# Side-chain changes in a minibinder against Burkholderia carboxymuconolactone decarboxylase

The starting design is a 75-residue minibinder with three helices, modelled against a largely helical surface of carboxymuconolactone decarboxylase from Burkholderia.

Target sequence: MNPIEQNADLLHLFNPDGVRLANETVRPVFPDLVDKLASDIYGYAYRRPGIDLKTRHLVTLGVISAMGGCENQLRFQLGAALHLGISVEQIREVFIQVQVFAGNARAFNAAAIFKSVADEFQNNE

Starting design: SSPRLQEVIRLIAEFFREKFDLDPDIRYFAETPAQQAFLRKMLDAKYGDDGEDGEQALQNALQNLANLFYFIFGR

Co-folded model of the target and the binder:
């Protein structure tokens, strides 16, 4: 089994189509890059026991929000947060941390992206 | 391989190094039919006659591929 298939449990949890799309679109062209990304994210970082899955994902949201310029990644990870069962209130707490430590612009941009993601999630219930 | 092909391979590697801090193994990049089809598409984007800047057309094509990585991995 390749690293995509070895980590299908977490990949499905974050993106239900992730295994199929990875094997059909990007892995045939970039097998080493795809396998490294799957191993690093789902085989290593998100498999570590030191903090639980939801807590680790809140850290990810904070990092990506504070970096800026990562709109696509942030949209994806906010959607994954809702699928993981992280509450709207917990996600707002991330934006408060970003505001204080990385500034208002980063926090407001992250909140705007989250508004769109949350609206989509509610409509699909 | 032609100078155009070598330049396209270099630009692809540079894009992925900049975008992902990753270095694809370009020594074997044209071995499979999928890789050859991808390189042909990138060559057409860079050197095609579509009325746009060939550098910009290549960057747009590479960004579309990067968006699949974002959609699959969130990275």
């Amino acid at each position: 089994m390749n690293p995509i298939e070895q980590n299908a449990d977490l990949l499905h949890l974050f993106n239900p189509d992730g295994v199929r799309l990875a094997n059909e679109t990007v892995r045939p062209v970039f097998p080493d890059l795809v396998d490294k990304l799957a191993s690093d994210i789902y085989g290593y970082a998100y498999r570590r026991p030191g903090i639980d899955l939801k807590t680790r994902h809140l850290v990810t949201l904070g990092v990506i929000s504070a970096m800026g310029g990562c709109e696509n990644q942030l949209r994806f990870q906010l959607g994954a947060a809702l699928h993981l069962g992280i509450s709207v209130e917990q996600i707002r707490e991330v934006f408060i941390q970003v505001q204080v430590f990385a500034g208002n612009a980063r926090a407001f941009n992250a909140a705007a992206i989250f508004k769109s993601v949350a609206d989509e999630f509610q409509n699909n219930e | 391989s032609s100078p155009r092909l070598q330049e396209v391979i270099r630009l692809i590697a540079e894009f992925f190094r900049e975008k992902f801090d990753l270095d694809p193994d370009i020594r074997y990049f044209a071995e499979t039919p999928a890789q050859q089809a991808f390189l042909r598409k990138m060559l057409d984007a860079k050197y095609g006659d579509d009325g746009e800047d060939g550098e910009q057309a290549l960057q747009n094509a590479l960004q579309n591929l990067a968006n699949l990585f974002y959609f699959i991995f969130g990275r």

The binder's third helix lays Phe69, Ile72 and Phe73 along a nonpolar stretch of the target that includes Leu21, Val26, Val34 and Leu37. Side chains from all three binder helices gather around target Phe30, while Leu22, in a binder loop, rests against target Leu33, Lys36 and Leu37. The binder's backbone also forms hydrogen bonds with target Asn15 and Gln77.

Each round changes the current lead, meaning the best binder so far, and is judged against it. All structures and outcomes come from a predictive model, and none has been checked by experiment.

## Round 1

The first change is leucine 65 to lysine, at a third-helix position that rests on target Phe30. Predicted binding is much weaker, and the variant cannot be placed reliably on the target. A charged amine is probably a poor replacement for a nonpolar side chain in this hydrophobic cluster.

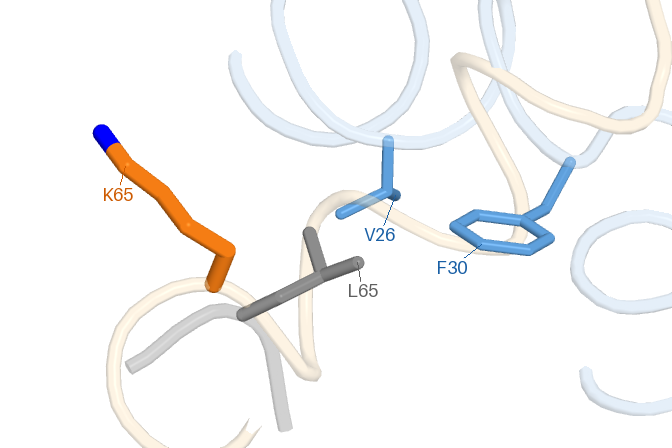
Leucine 65 to lysine, overlaid on the earlier pose, with the old side chain gray, the new one orange, and target Val26 and Phe30 blue. Only one of the repeated predictions is pictured each time, with dashes for its possible hydrogen bonds; only those that persist from model to model count as bonds in the text.

## Round 2

In the second helix, the change is phenylalanine 38 to tyrosine, whose original ring contacts target Val29 and Phe30. Predicted affinity falls sharply. No dependable binding arrangement emerges, but tyrosine differs only by a hydroxyl, which suggests that this spot lacks either room or a hydrogen-bond partner for it.

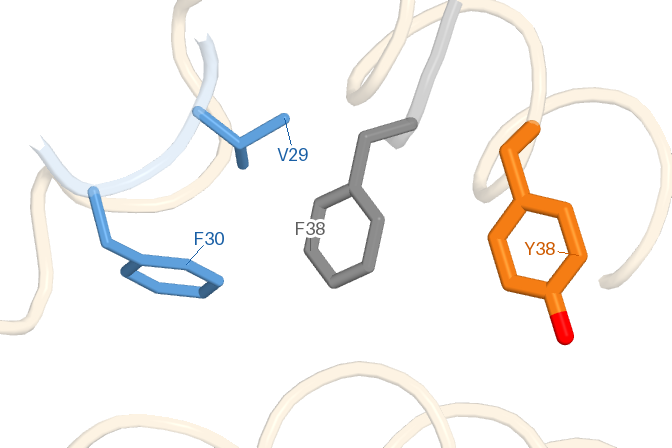
Phenylalanine 38 to tyrosine, overlaid on the earlier pose beside target Val29 and Phe30.

## Round 3

This round pairs leucine 65 to tyrosine with phenylalanine 71 to lysine. Binder Leu65 touches target Phe30, while binder Phe71 lies against target Leu21 and hydrogen-bonds through its backbone to target Asn15. The variant is a far poorer predicted binder, with an uncertain position on the target. Tyrosine may crowd its neighbours, or lysine may give up useful packing; this round cannot separate the two.

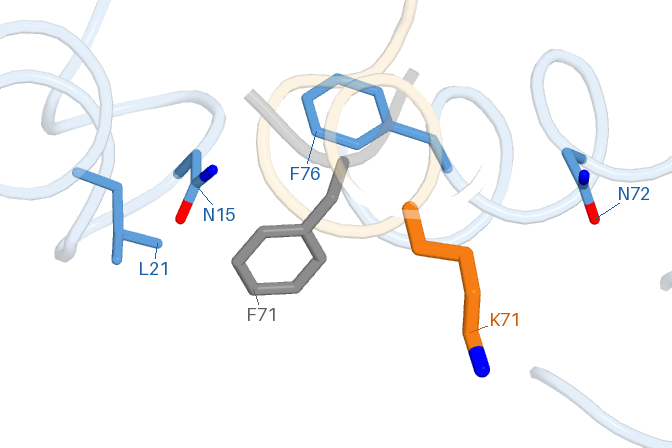
Phenylalanine 71 to lysine, overlaid on the earlier pose with target Asn15, Leu21, Asn72 and Phe76.

## Round 4

Phenylalanine 38 to tyrosine now comes with isoleucine 72 to lysine. The phenylalanine contacts target Val29 and Phe30, and the isoleucine sits against target Gly18, Leu21, Ala22 and Val26. Predicted binding is greatly reduced, and the new contacts cannot be read reliably. Tyr38 was already damaging alone, so the lysine's share is unclear here.

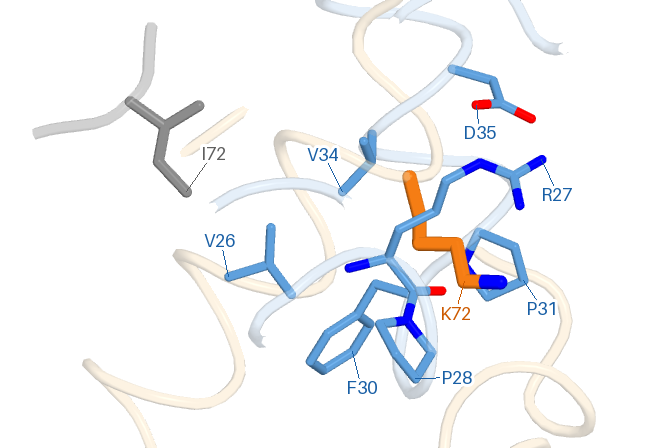
Isoleucine 72 to lysine, overlaid on the earlier pose, with target residues including Val26, Phe30 and Val34.

## Round 5

The changes are aspartate 25 to proline, in a loop, and asparagine 67 to glutamate, in the third helix. The old residues only graze target Asp32 and Asn72, respectively. Predicted affinity falls steeply, and the model finds no convincing placement. Such faint contacts do not explain the loss, although proline could restrict the loop's shape.

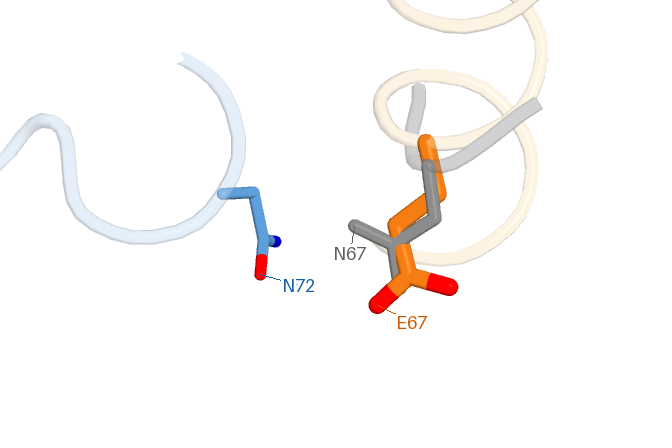
Asparagine 67 to glutamate, overlaid on the earlier pose near target Asn72.

## Round 6

Isoleucine 72 to phenylalanine is combined with arginine 75 to isoleucine. Binder Ile72 occupies the patch around target Ala22, and the terminal Arg75 leans on target Leu37. Predicted binding is far weaker, with no well-defined complex. Both replacements are hydrophobic, so shape may be the difficulty, perhaps a ring too large for the isoleucine's site. Neither change is tested alone.

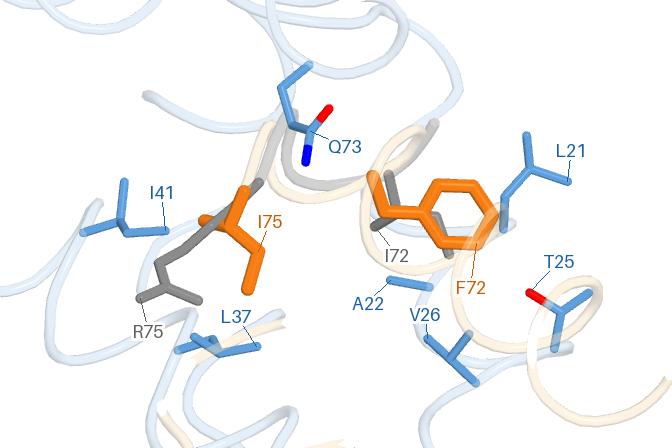
Isoleucine 72 to phenylalanine and arginine 75 to isoleucine, with target residues including Leu21, Ala22, Val26 and Leu37.

## Round 7

Two loop changes come together, leucine 22 to lysine and proline 24 to aspartate. The leucine contacts target Leu33, Lys36 and Leu37, whereas the proline just brushes target Phe30. The result is a much poorer predicted binder whose placement is uncertain. Lysine would bring positive charge near target Lys36, and losing proline may loosen the loop, so either could contribute.

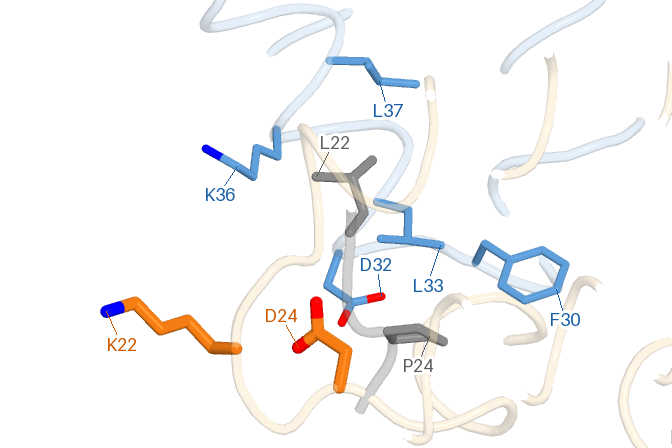
Leucine 22 to lysine and proline 24 to aspartate, overlaid on the earlier pose with target Phe30, Asp32, Leu33, Lys36 and Leu37.

## Round 8

Leucine 22 to arginine is paired with tyrosine 70 to arginine. The leucine lies on target Leu33, Lys36 and Leu37, and the tyrosine on target Asn72 and Gln73. Predicted binding is sharply reduced, leaving no trustworthy view of the interface. As in round 7, binder position 22 may be ill suited to a positive charge, but a second change clouds both comparisons.

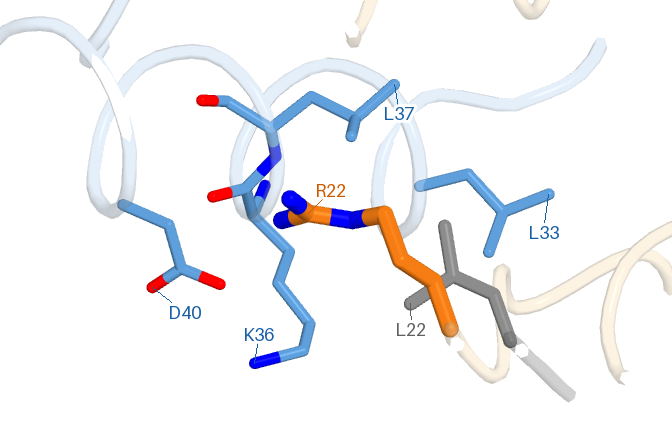
Leucine 22 to arginine, overlaid on the earlier pose with target Leu33, Lys36, Leu37 and Asp40.

## Round 9

In the first helix, isoleucine 12 to tryptophan alters another residue touching target Phe30. Predicted affinity falls a long way, and the binder has no reliable docked position. The bulky indole ring probably does not fit among the side chains already gathered there.

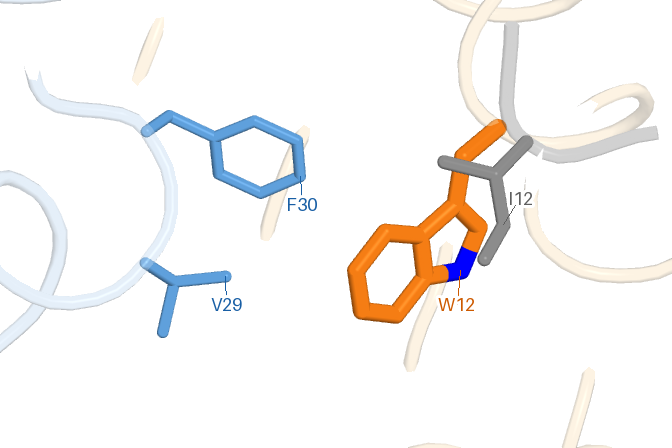
Isoleucine 12 to tryptophan, overlaid on the earlier pose beside target Val29 and Phe30.

## Round 10

Phenylalanine 69 to leucine changes a third-helix residue that spans target Val26, Phe30, Val34 and Leu37. Predicted binding is weaker. The leucine keeps target Val26 and Leu37 and adds Leu33, but no longer reaches Phe30 or Val34. Among other shifts, binder Ile72 loses target Val26. The smaller side chain seems to fill this broad surface less well than a ring does.

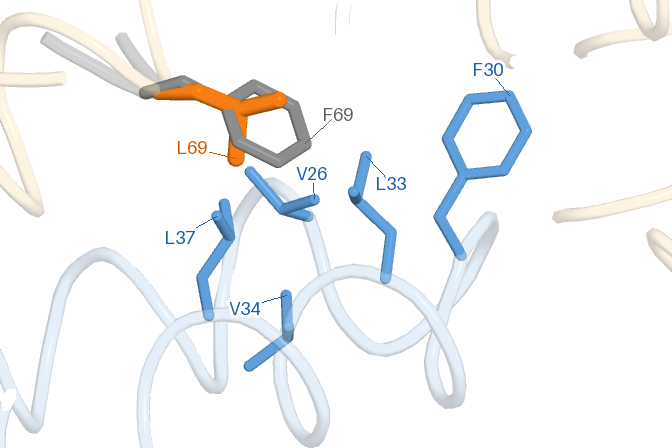
Phenylalanine 69 to leucine, with target Val26, Phe30, Leu33, Val34 and Leu37.

## Round 11

The change is phenylalanine 29 to tyrosine, at a loop position resting on target Val29 and Phe30. Predicted binding is essentially unchanged, and the starting design remains the current lead. Tyr29 makes no lasting contact with the target, and binder Ile12 loses target Phe30. The original ring's packing therefore appears to contribute little.

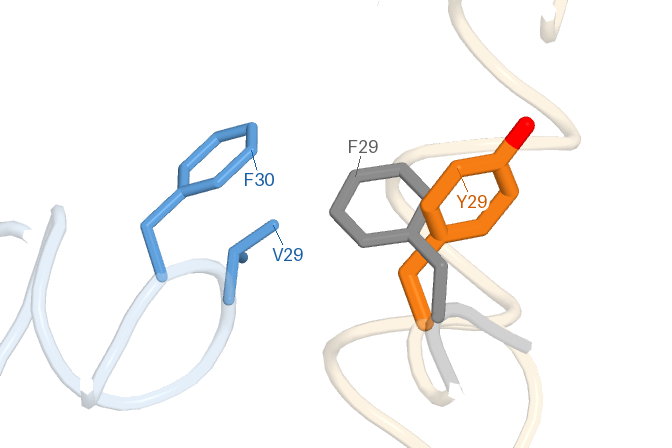
Phenylalanine 29 to tyrosine, with target Val29 and Phe30.

## Round 12

Phenylalanine 16 to leucine, in the first helix, accompanies leucine 65 to methionine. Both old residues touch target Phe30, and the phenylalanine also meets target Leu33. This is a poorer predicted binder, and its placement is unresolved. Both positions stay nonpolar, which suggests that shape matters at one or both.

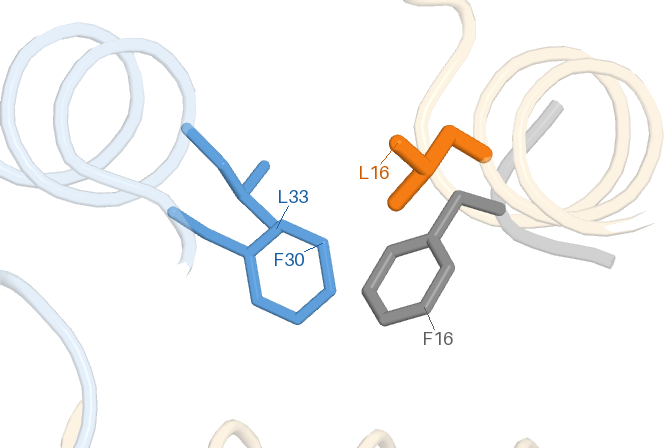
Phenylalanine 16 to leucine, with target Phe30 and Leu33.

## Round 13

This round combines tyrosine 28 to phenylalanine with arginine 75 to valine. The loop tyrosine has no consistent target contact, and the arginine leans on target Leu37. Predicted binding is improved, and the variant becomes the current lead.

Binder Phe28 settles against target Val29 and Phe30, while binder Phe29 leaves both and Ile12 leaves the latter. Binder Val75 keeps target Leu37 and adds a backbone hydrogen bond to target Gln73. Elsewhere, binder Tyr70 hydrogen-bonds to the backbone of target Asn72, and binder Phe73 reaches target Leu11. Shedding a hydroxyl and a charge may suit these nonpolar sites, though the credit cannot be divided.

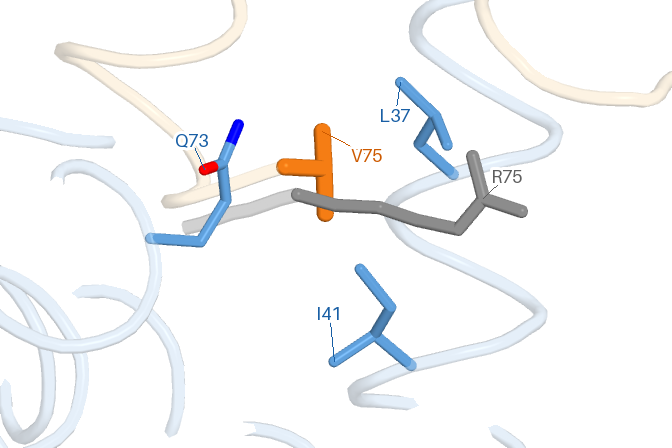
Arginine 75 to valine, with target Leu37, Ile41 and Gln73.

## Round 14

Next is phenylalanine 29 to lysine. In the current lead, this ring only skims target Asp32. Predicted affinity rises greatly, and the change is carried forward.

Binder Lys29 forms a salt bridge with target Asp32, and nearby binder Ile26 gains packing against target Asp32 and Leu33. A nearly idle ring has given way to a complementary charge, which probably helps seat the loop. This fits round 11, where uncharged tyrosine made no real difference, although that was in the starting design.

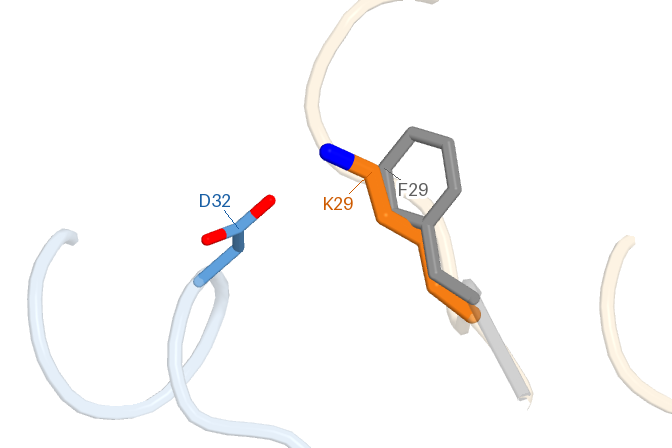
Phenylalanine 29 to lysine, with target Asp32.

## Round 15

Isoleucine 72 to glutamine alters the residue that covers target Gly18, Leu21, Ala22 and Val26 and now also makes a backbone hydrogen bond to target Asn15. Predicted binding is much weaker.

The glutamine retains target Leu21 and Val26 and hydrogen-bonds to target Thr25 and the backbone of Ala22. However, packing on target Gly18 and Ala22 disappears, as do the bonds from binder positions 71 and 72 to target Asn15. The new polar contacts apparently cannot repay the loss of a snug hydrophobic fit.

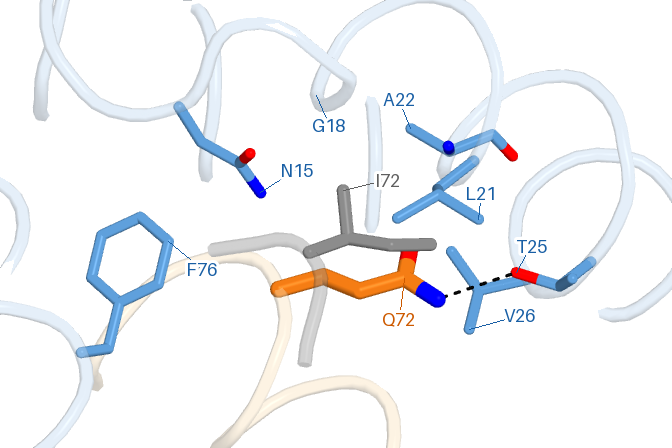
Isoleucine 72 to glutamine, with target residues including Asn15, Leu21, Ala22, Thr25 and Val26.

## Round 16

The changes are phenylalanine 28 to tyrosine and phenylalanine 73 to isoleucine. Binder Phe28 touches target Val29 and Phe30, while binder Phe73 nestles among target Ile4, Leu11, Val34, Leu37, Ala38 and Tyr42. Predicted binding is heavily reduced.

Tyr28 keeps the same partners, but Ile73 loses all that packing and has only a backbone hydrogen bond to target Tyr42. Binder Ile26 also leaves target Asp32 and Leu33. An underfilled pocket at binder position 73 is a plausible cause, though the loop change may contribute too.

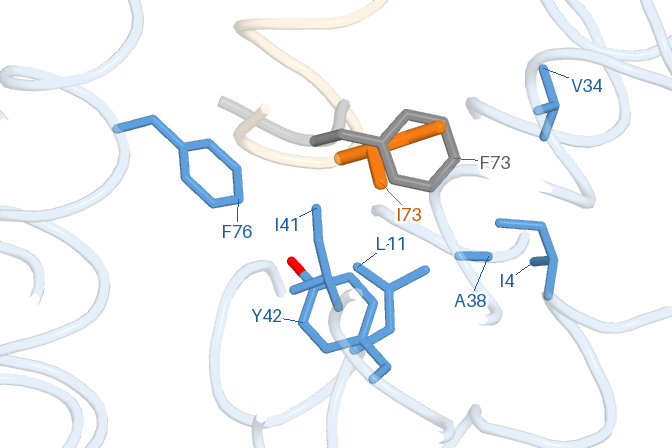
Phenylalanine 73 to isoleucine, with target residues including Ile4, Leu11, Val34, Ala38 and Tyr42.

## Round 17

Tyrosine 70 to histidine is tried with isoleucine 72 to glutamine. The tyrosine contacts target Asn72 and Gln73, hydrogen-bonding to the former's backbone, and the isoleucine fills the patch around target Ala22. The pair gives a far poorer predicted binder.

Binder His70 hydrogen-bonds to target Gln73 but loses target Asn72. Binder Gln72 bonds to target Thr25 and packs only against target Leu21. The glutamine caused a large loss by itself, so it could account for this result whatever histidine does.

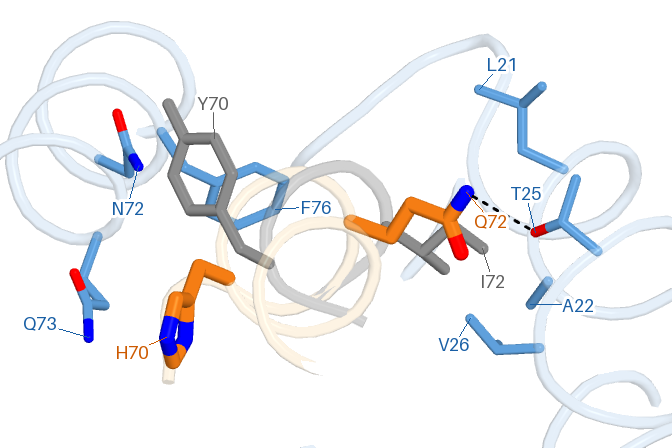
Tyrosine 70 to histidine and isoleucine 72 to glutamine, with target residues including Leu21, Thr25, Asn72 and Gln73.

## Round 18

Isoleucine 72 to lysine is now made alone, at the site formed by target Gly18, Leu21, Ala22 and Val26. Predicted affinity falls steeply. The lysine keeps only target Leu21, and the backbone bonds to target Asn15 are lost, although binder Phe16, Phe20 and Val75 gain some packing. As with glutamine, a polar tip seems unable to replace a compact hydrophobic group here.

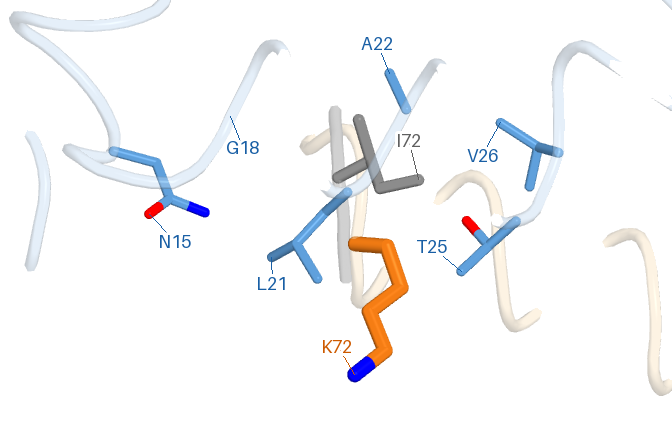
Isoleucine 72 to lysine, with target Asn15, Gly18, Leu21, Ala22, Thr25 and Val26.

## Round 19

Alanine 13 to asparagine, in the first helix, is paired with phenylalanine 71 to lysine. The alanine has no regular target contact, and the phenylalanine now offers only its backbone hydrogen bond to target Asn15. Predicted binding is stronger, and both changes enter the current lead.

Binder Asn13 still makes no persistent contact, Lys71 preserves the backbone bond, and binder Tyr70 stops packing on target Gln73. These contacts do not explain the gain. The tolerance of Lys71 does hint that Tyr65 was the problem in round 3, though the surrounding design differed.

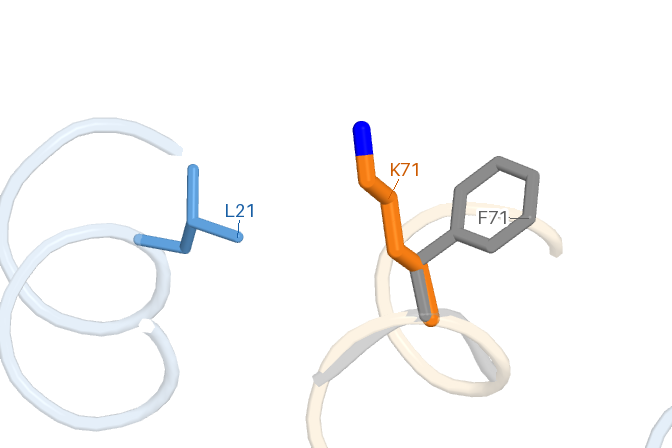
Phenylalanine 71 to lysine, with target Leu21.

## The resulting design

The round 19 variant ranks best overall and is a far better predicted binder than the start, with a confidently modelled interface. It carries alanine 13 to asparagine, tyrosine 28 to phenylalanine, phenylalanine 29 to lysine, phenylalanine 71 to lysine and arginine 75 to valine.

Final sequence: SSPRLQEVIRLINEFFREKFDLDPDIRFKAETPAQQAFLRKMLDAKYGDDGEDGEQALQNALQNLANLFYKIFGV

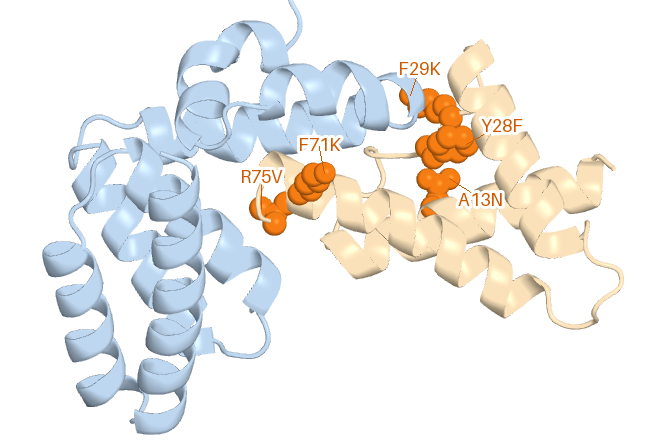
The whole final complex, with the target pale blue, the binder pale orange, and side chains that differ from the start as orange spheres.

## What this target wants from a binder

The predictions favor a closely fitted hydrophobic face on the binder's third helix. That means phenylalanine at 69 across target Val26, Val34 and Leu37, isoleucine at 72 against the target's Gly18 to Val26 stretch, and probably phenylalanine at 73 beside target Ile4 and Ala38. Around this face, the binder's backbone hydrogen-bonds to target Asn15, Gln73 and Gln77, with lysine accepted at binder position 71 and valine at 75.

In the binder's first loop, the clearest predicted gain comes from lysine at 29, opposite target Asp32. Nonpolar binder residues Phe16, Leu22, Ile26, Phe28 and Phe38 cover the adjoining surface around target Val29, Phe30 and Leu33.

The predictions argue against polar or charged side chains at binder position 72, lysine at 65, tyrosine at 38, tryptophan at 12 and the smaller leucine at 69. Paired changes also cast doubt on positive charge at binder position 22 and on removing the ring at 73. Overall, they favor keeping the centre of the interface nonpolar and well fitted, and placing charge where the target offers an opposite one.